# Fitting a minibinder to a DUF1905 domain-containing protein

The site on this DUF1905 domain-containing protein posed a mixed chemical problem. Aromatic and aliphatic side chains lay among lysines, arginines and exposed backbone, so a binder had to cover greasy surface while giving the polar groups suitable partners.

Target sequence: MKDNKVEKFLAKIEIIGINPFVYIPDETLKTIFIQANKEKGKIPVRIKIDGNEFQQTLIKYSGHWRLYLNTPMRKSANKEVGQTASFEISFDPEKRLTPIHPKFIDALEKNKEAKSIFDNLRPSLQLEIIKYLSHLKTEESIEKNIVRAINFLLGKERFIGRDKP

Starting binder, a helical minibinder of 79 residues: GLSKFELYELVMEALHDHGMENEFGEKFPEIIQMPEEKFFQAAQSFLKKVKKRLGATDELVQDFQMSMEQMKMEYDELQ

This is the structural model for those sequences.
């Protein structure tokens, strides 16, 4: 696929509640809408701030399109609420891939029965396990839930609301 | 109706898109692992916190509430 043209814009960092965000200028939005071939729903985008690339989704909330700024994005902007930062944006048409956590790969390699079962699961269930593990933040939670996932594959434990694979 | 994992994805994606991941940490991932009896109560409490932050008319809040009501009705019928 051809890469979409990157648009640059300046925007003041604002806050709603404790959620920092920027508004997207109308001309930039029009370009994104053309690239996405839609003006409704969630629009996936690639964002670049001070050389760092991020994946985000544009959402219309209360009549306004906003780009919310998570902690890594705010660190890249190195600006406070009320200040203006520079952004690059384009529509991201590619499906985001979730890599398998390296510790889960290791656990499957150490248990051939679990690996065989995992490899033969329907793709949607494989993805559920991979995505759930990818969202965990602490090493304790990651390690605990990899054990849960292995036991689930072996039929010994429930996982993510499912009784068995 | 939405499965638990479909609800999980809806909520986690919305938290990411609203920049709320750090505030809620791993609360919802732990909630989704609970047995159904505890899950509905814990998820409703979590929804109240999200509702205070986003407002009652927010699309995420409404989708979350509707999904919870459908899942609860389905669960109750199986009892």
């Amino acid at each position: 696929m051809k890469d979409n043209k990157v648009e640059k814009f300046l925007a003041k960092i604002e806050i709603i509640g404790i959620n920092p965000f920027v508004y997207i200028p109308d001309e930039t939005l029009k370009t994104i809408f053309i690239q996405a071939n839609k003006e409704k729903g969630k629009i996936p985008v690639r964002i670049k701030i001070d050389g760092n690339e991020f994946q985000q989704t544009l959402i219309k909330y209360s009549g306004h399109w906003r780009l919310y700024l998570n902690t890594p994005m705010r660190k890249s902007a190195n600006k406070e609420v009320g200040q203006t930062a520079s952004f690059e944006i384009s529509f991201d048409p590619e499906k985001r891939l979730t890599p398998i956590h390296p510790k889960f790969i290791d656990a499957l390699e150490k248990n051939k029965e679990a690996k065989s079962i995992f490899d033969n699961l329907r793709p949607s269930l494989q993805l559920e396990i991979i995505k759930y593990l990818s969202h965990l933040k602490t090493e304790e939670s990651i390690e605990k839930n990899i054990v849960r996932a292995i036991n689930f594959l072996l039929g010994k434990e429930r996982f993510i609301g499912r009784d068995k694979p | 109706g939405l499965s638990k994992f479909e609800l999980y994805e809806l909520v986690m994606e919305a938290l990411h898109d609203h920049g709320m991941e750090n505030e809620f940490g791993e609360k919802f991932p732990e909630i989704i692992q609970m047995p159904e009896e505890k899950f509905f109560q814990a998820a409703q409490s979590f929804l109240k916190k999200v509702k205070k932050r986003l407002g009652a008319t927010d699309e995420l809040v409404q989708d979350f509430q509707m999904s919870m009501e459908q899942m609860k009705m389905e669960y109750d019928e199986l009892q």

All structures and binding effects described here were computed, and would need experiments to confirm them. Each mutant was compared with the parent, meaning the best design at that point.

## Met12→Ile + Pro29→Ala

The verdict on the Met12→Ile + Pro29→Ala mutant was a large predicted benefit. Ile12, in the binder's first helix, lay against target His135 as methionine had. Ala29, in the second helix, kept proline's packing and backbone hydrogen bond with target Tyr132 but no longer reached Leu136.

The binder also shifted, bringing its Lys4 onto target Ile160 and its Phe5 onto target Lys131. Alanine suits a helix better than proline and may have eased this reseating, though neither mutation was tested alone. The pair became the parent.

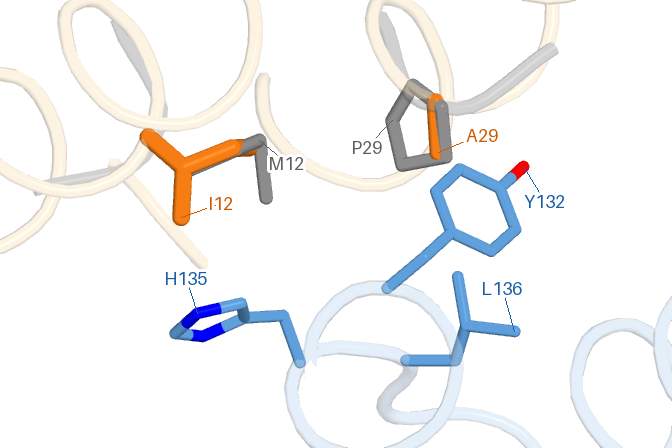
Pro29→Ala and Met12→Ile near target Tyr132, His135 and Leu136, with the old binder laid onto the new pose; old side chains are gray, new ones orange and target residues blue. In every panel, a dashed line is a polar contact in that particular model; some don't hold up in repeat predictions, and the text doesn't count them.

## Lys4→Arg

For binding to the target, Lys4→Arg was predicted to be beneficial. This first-helix lysine had rested on target Ile160, and arginine extended the contact to Gly161. Both sat near the like charge of target Arg158, so the gain may have come from arginine's longer reach over the loop. Arg4 was carried forward.

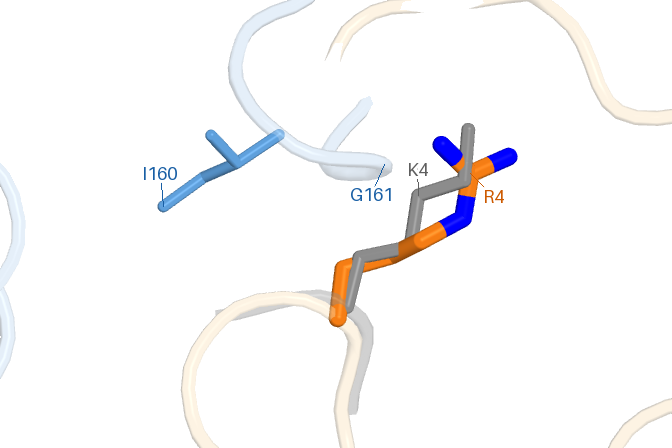
Lys4→Arg beside target Ile160 and Gly161, with the old binder laid onto the new pose.

## Met20→Ser + Gln33→Ile

With Met20→Ser + Gln33→Ile, modelled binding dropped sharply, and no reliable complex emerged. Both positions were in the second helix. Met20 had only grazed target Asn19, whereas Gln33 had nestled among target Tyr132, Arg148, Phe159 and Ile160, hydrogen-bonding to Tyr132 and the Ile160 backbone. Isoleucine's side chain cannot make those bonds, a plausible cause, although losing Met20 might also have unsettled the binder's fold.

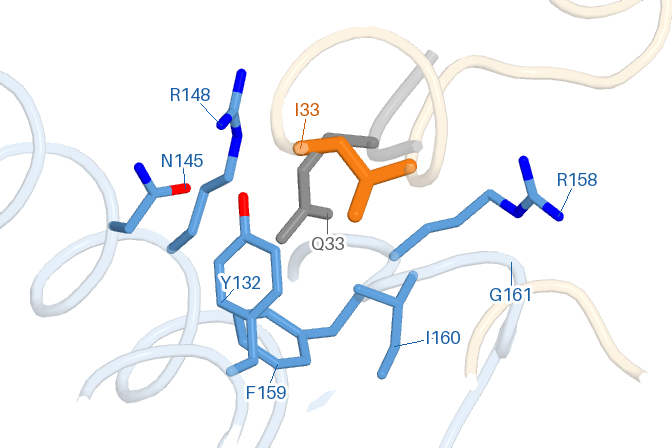
Gln33→Ile laid onto the parent's pose, among target residues including Tyr132, Arg148, Phe159 and Ile160.

## Ala29→Leu + Glu30→Leu

The Ala29→Leu + Glu30→Leu mutant looked like a far worse binder than the parent, with no dependable pose in the model. Ala29 had sat against target Tyr132, and Glu30 had formed salt bridges with target Lys144 and Arg148. Crowding at the first position, lost charge pairing at the second, or both could have been responsible.

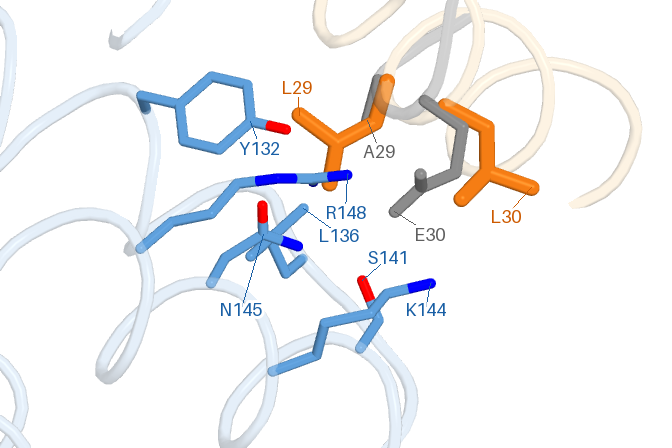
Ala29→Leu and Glu30→Leu laid onto the parent's pose, near target Tyr132, Leu136, Lys144 and Arg148.

## Asn22→Asp

Introducing Asn22→Asp left predicted affinity essentially unchanged. In the second helix, asparagine had brushed target Thr71, Pro72 and Lys137. Aspartate settled against Thr71 and Pro72 and hydrogen-bonded to Thr71's side chain and backbone. The new bonds may only have repaid the cost of stripping water from a carboxylate. The parent kept Asn22.

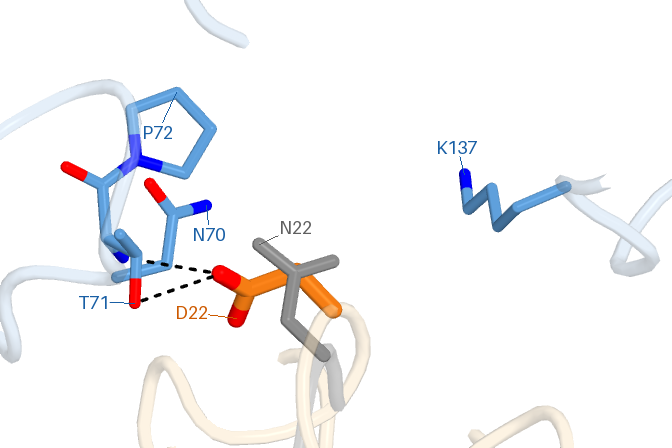
Asn22→Asp beside target Asn70, Thr71, Pro72 and Lys137.

## Glu21→Asp + Ala29→Arg

The computed verdict on Glu21→Asp + Ala29→Arg was strongly detrimental, and the complex could not be placed with confidence. Glu21, in the second helix, had made a salt bridge with target Lys137, which a shorter acid might strain. Arg29 put a long cation where alanine had fitted against target Tyr132. As with leucine, bulk at position 29 was a suspect, but again it was not isolated.

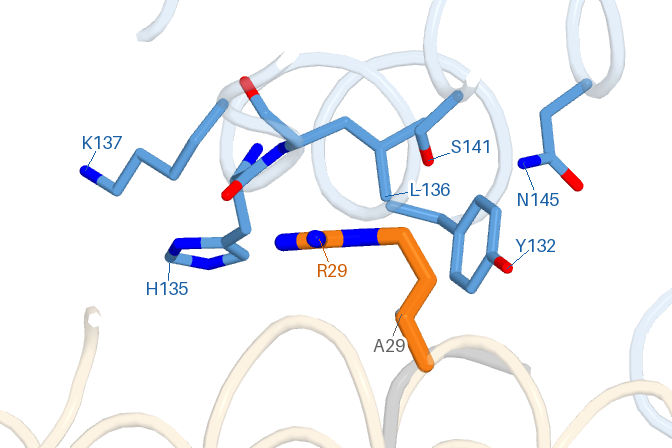
Ala29→Arg laid onto the parent's pose, near target Tyr132, His135, Leu136 and Lys137.

## Arg4→Tyr

For binding, Arg4→Tyr was predicted to be highly detrimental, leaving no credible pose. Tyrosine removed the like charge near target Arg158, but also replaced the chain that had lain along target Ile160 and Gly161. Since both lysine and arginine had been accommodated, this spot seemed to suit a flexible side chain better than a rigid ring.

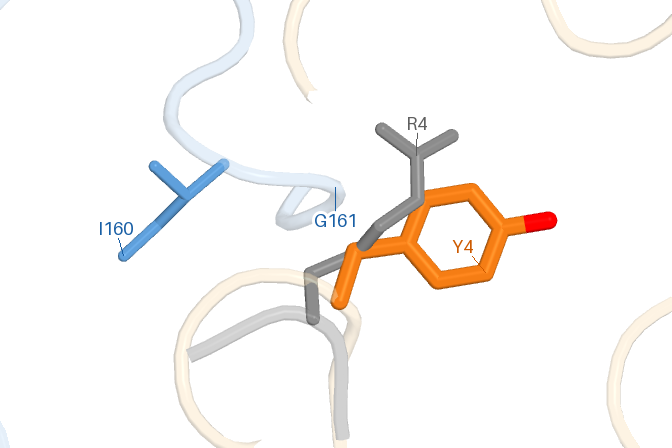
Arg4→Tyr laid onto the parent's pose, beside target Ile160 and Gly161.

## Arg53→Gln

With Arg53→Gln, binding held steady in the model. Both side chains, projecting from the third helix, leaned on target Ile18. A contact with a hydrocarbon has no need of a positive charge, which probably explained the indifference. Arg53 stayed.

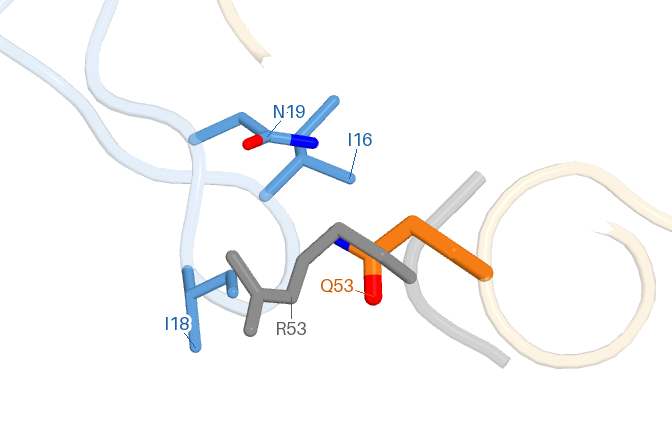
Arg53→Gln near target Ile16, Ile18 and Asn19.

## Gly19→Val + Ile32→Arg

The Gly19→Val + Ile32→Arg mutant looked like a much weaker binder in the prediction, which gave no trustworthy pose. Gly19, in a binder loop, had skimmed target Tyr68 and Asn70, while Ile32, in the second helix, had pressed on target Tyr132. Valine may have strained a turn that relied on glycine's freedom, and arginine brought charge into a hydrophobic contact. Their effects could not be separated.

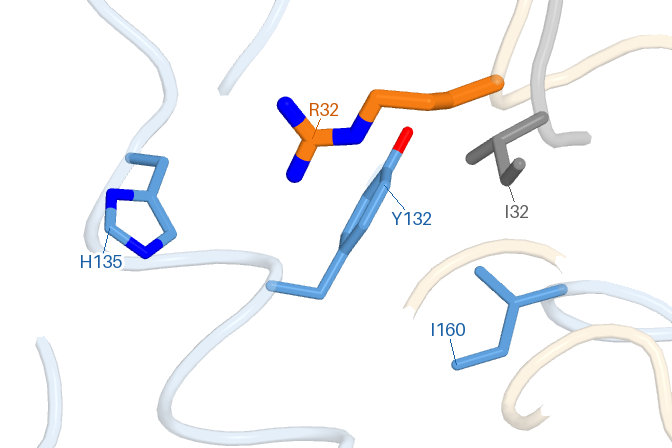
Ile32→Arg laid onto the parent's pose, near target Tyr132, His135 and Ile160.

## Leu78→Gln

Introducing Leu78→Gln made no appreciable difference to computed affinity. Neither residue, near the end of the fourth helix, made lasting contact with the target, so a neutral result was unsurprising. The mutation was not kept.

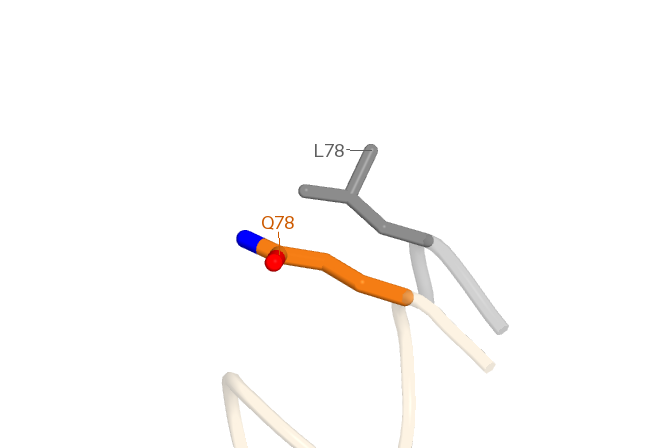
Leu78→Gln, with no target residue close enough to be drawn.

## Glu21→Asp + Gln33→Asn

The Glu21→Asp + Gln33→Asn mutant was judged detrimental to predicted binding. Asp21 preserved the salt bridge to target Lys137, and Asn33 preserved the hydrogen bonds to target Tyr132 and the Ile160 backbone. Both shorter residues, however, lost their packing: Asp21 against Lys137, and Asn33 against Tyr132, Arg148, Phe159 and Ile160.

Keeping the polar bonds was apparently not enough. Because Asp21 still allowed a pose here, Arg29 also became the likelier source of the earlier collapse.

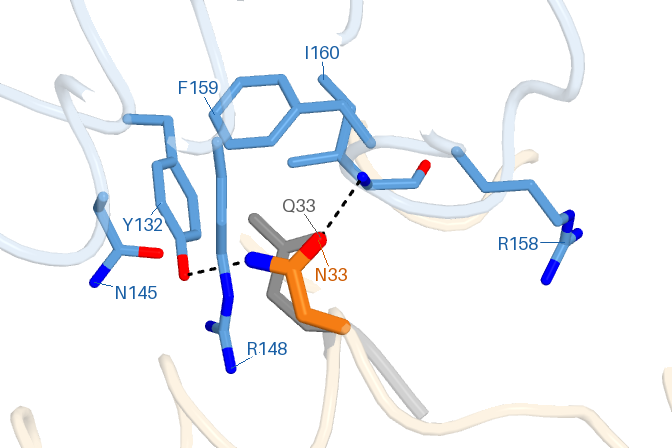
Gln33→Asn among target residues including Tyr132, Arg148, Phe159 and Ile160.

## Glu26→Asn

For modelled binding, Glu26→Asn was severely detrimental, and no convincing pose remained. From the second helix, Glu26 had lain against target Leu136 and Lys137, hydrogen-bonding to the Lys137 backbone and to Ser141. Asparagine was both shorter and neutral, so lost reach or lost charge could have explained the result.

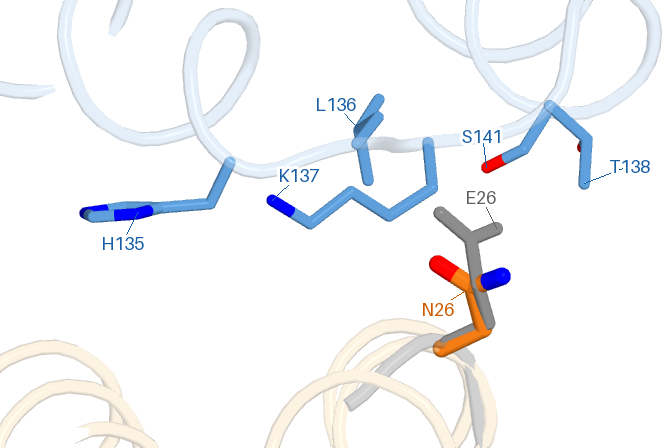
Glu26→Asn laid onto the parent's pose, near target Leu136, Lys137, Thr138 and Ser141.

## Asp17→Leu + Glu26→Asp

With Asp17→Leu + Glu26→Asp, predicted binding rose. In the first helix, Leu17 gave up aspartate's contacts with target Thr57 and Ile59 and made no stable replacements. Asp26 fitted against target Leu136, Lys137 and Ser141. It kept the hydrogen bond to the Lys137 backbone and traded the one to Ser141 for bonds to Thr138's backbone and side chain. Farther away, binder Glu59 and Leu60 came to rest on target Tyr61.

Aspartate is about as short as asparagine, so the previous loss more likely reflected the missing carboxylate. Neither mutation could claim this gain alone, and both entered the parent.

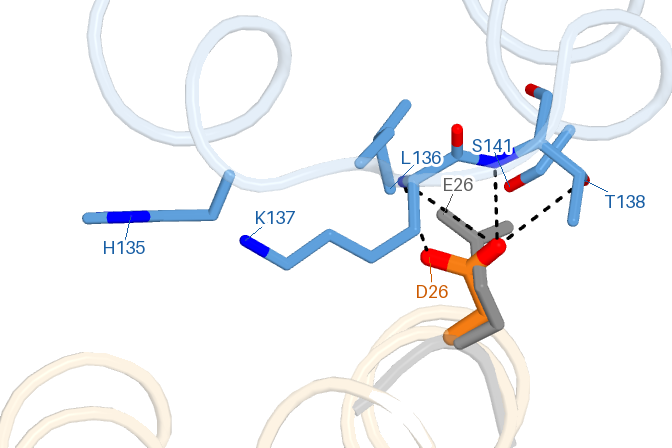
Glu26→Asp near target Leu136, Lys137, Thr138 and Ser141, with the old binder laid onto the new pose.

## Ile32→Glu

The Ile32→Glu mutant looked like a far poorer binder than the parent in the model. Ile32, which by now rested on target Ile160, gave way to a glutamate lying against target Tyr132. The pose shifted, binder Arg4 and Phe5 lost touch with Ile160, and binder Tyr8 lost its hydrogen bond to the Tyr132 backbone. Together with the arginine mutant, this suggested that either charge disrupted a hydrophobic cluster.

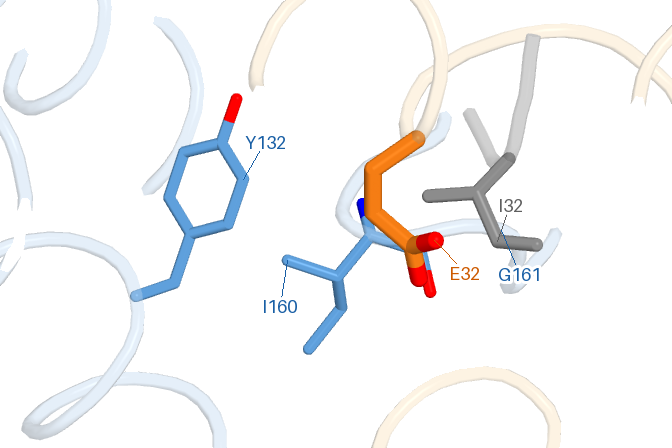
Ile32→Glu near target Tyr132, Ile160 and Gly161.

## Phe5→Lys + Tyr8→Met

Introducing Phe5→Lys + Tyr8→Met greatly decreased predicted affinity and left the pose unresolved. In the first helix, Phe5 had covered target Glu128, Lys131 and Ile160. Tyr8 had lain against target Tyr132 and His135 and hydrogen-bonded to the Tyr132 backbone. Removing both rings probably stripped away much of that helix's grip, though their separate contributions remained unknown.

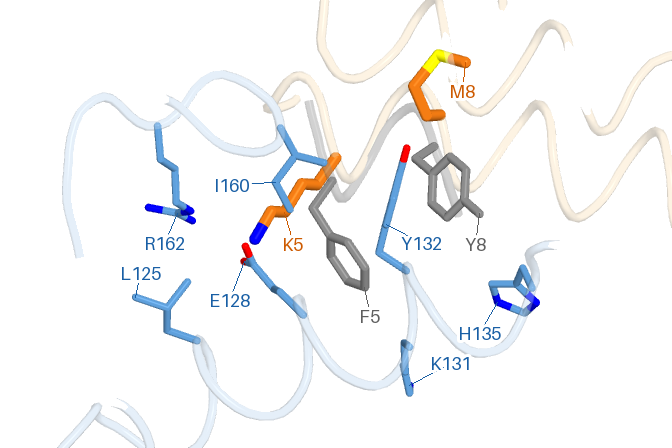
Phe5→Lys and Tyr8→Met laid onto the parent's pose, near target Glu128, Lys131, Tyr132, His135 and Ile160.

## What the target wanted from a binder

The best design carried Lys4→Arg, Met12→Ile, Asp17→Leu, Glu26→Asp and Pro29→Ala. It was predicted to bind far better than the starting design, with a confidently modelled interface.

Final binder: GLSRFELYELVIEALHLHGMENEFGDKFAEIIQMPEEKFFQAAQSFLKKVKKRLGATDELVQDFQMSMEQMKMEYDELQ

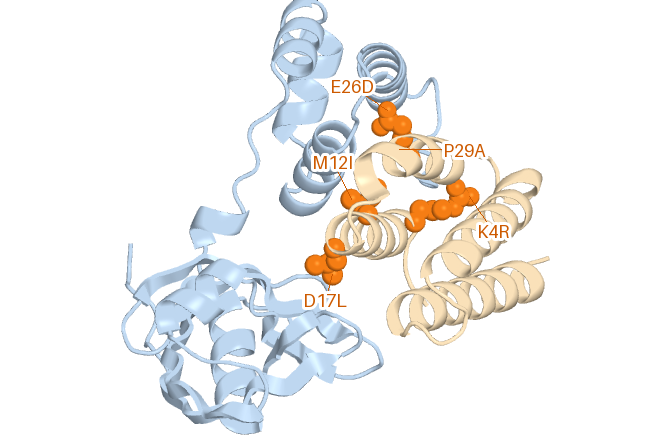
The final complex, with the target pale blue, the binder pale orange and side chains that differ from the start as orange spheres.

The predictions favored close packing around target Tyr132, His135 and Ile160. On the binder, that meant flexible Arg4, hydrophobic Ile32 and, on the evidence of paired mutations, rings at positions 5 and 8, isoleucine at 12, a small residue at 29, and a glutamine at 33 able both to pack and to hydrogen-bond.

Around this core, the predictions favored a carboxylate at binder position 26, facing the target's Lys137–Thr138 loop. Binder Glu21 and Glu30 paired with target Lys137 and Lys144/Arg148, respectively. Further salt bridges and the fourth helix's contacts with target Tyr61 completed the interface but went untested.

The changes to avoid were tyrosine at binder position 4, a neutral amide at 26, charge at 32 and, less certainly, bulk at 29 or a shorter side chain at 33. The substitutions tried at 22, 53 and 78 made little predicted difference, even when they added hydrogen bonds.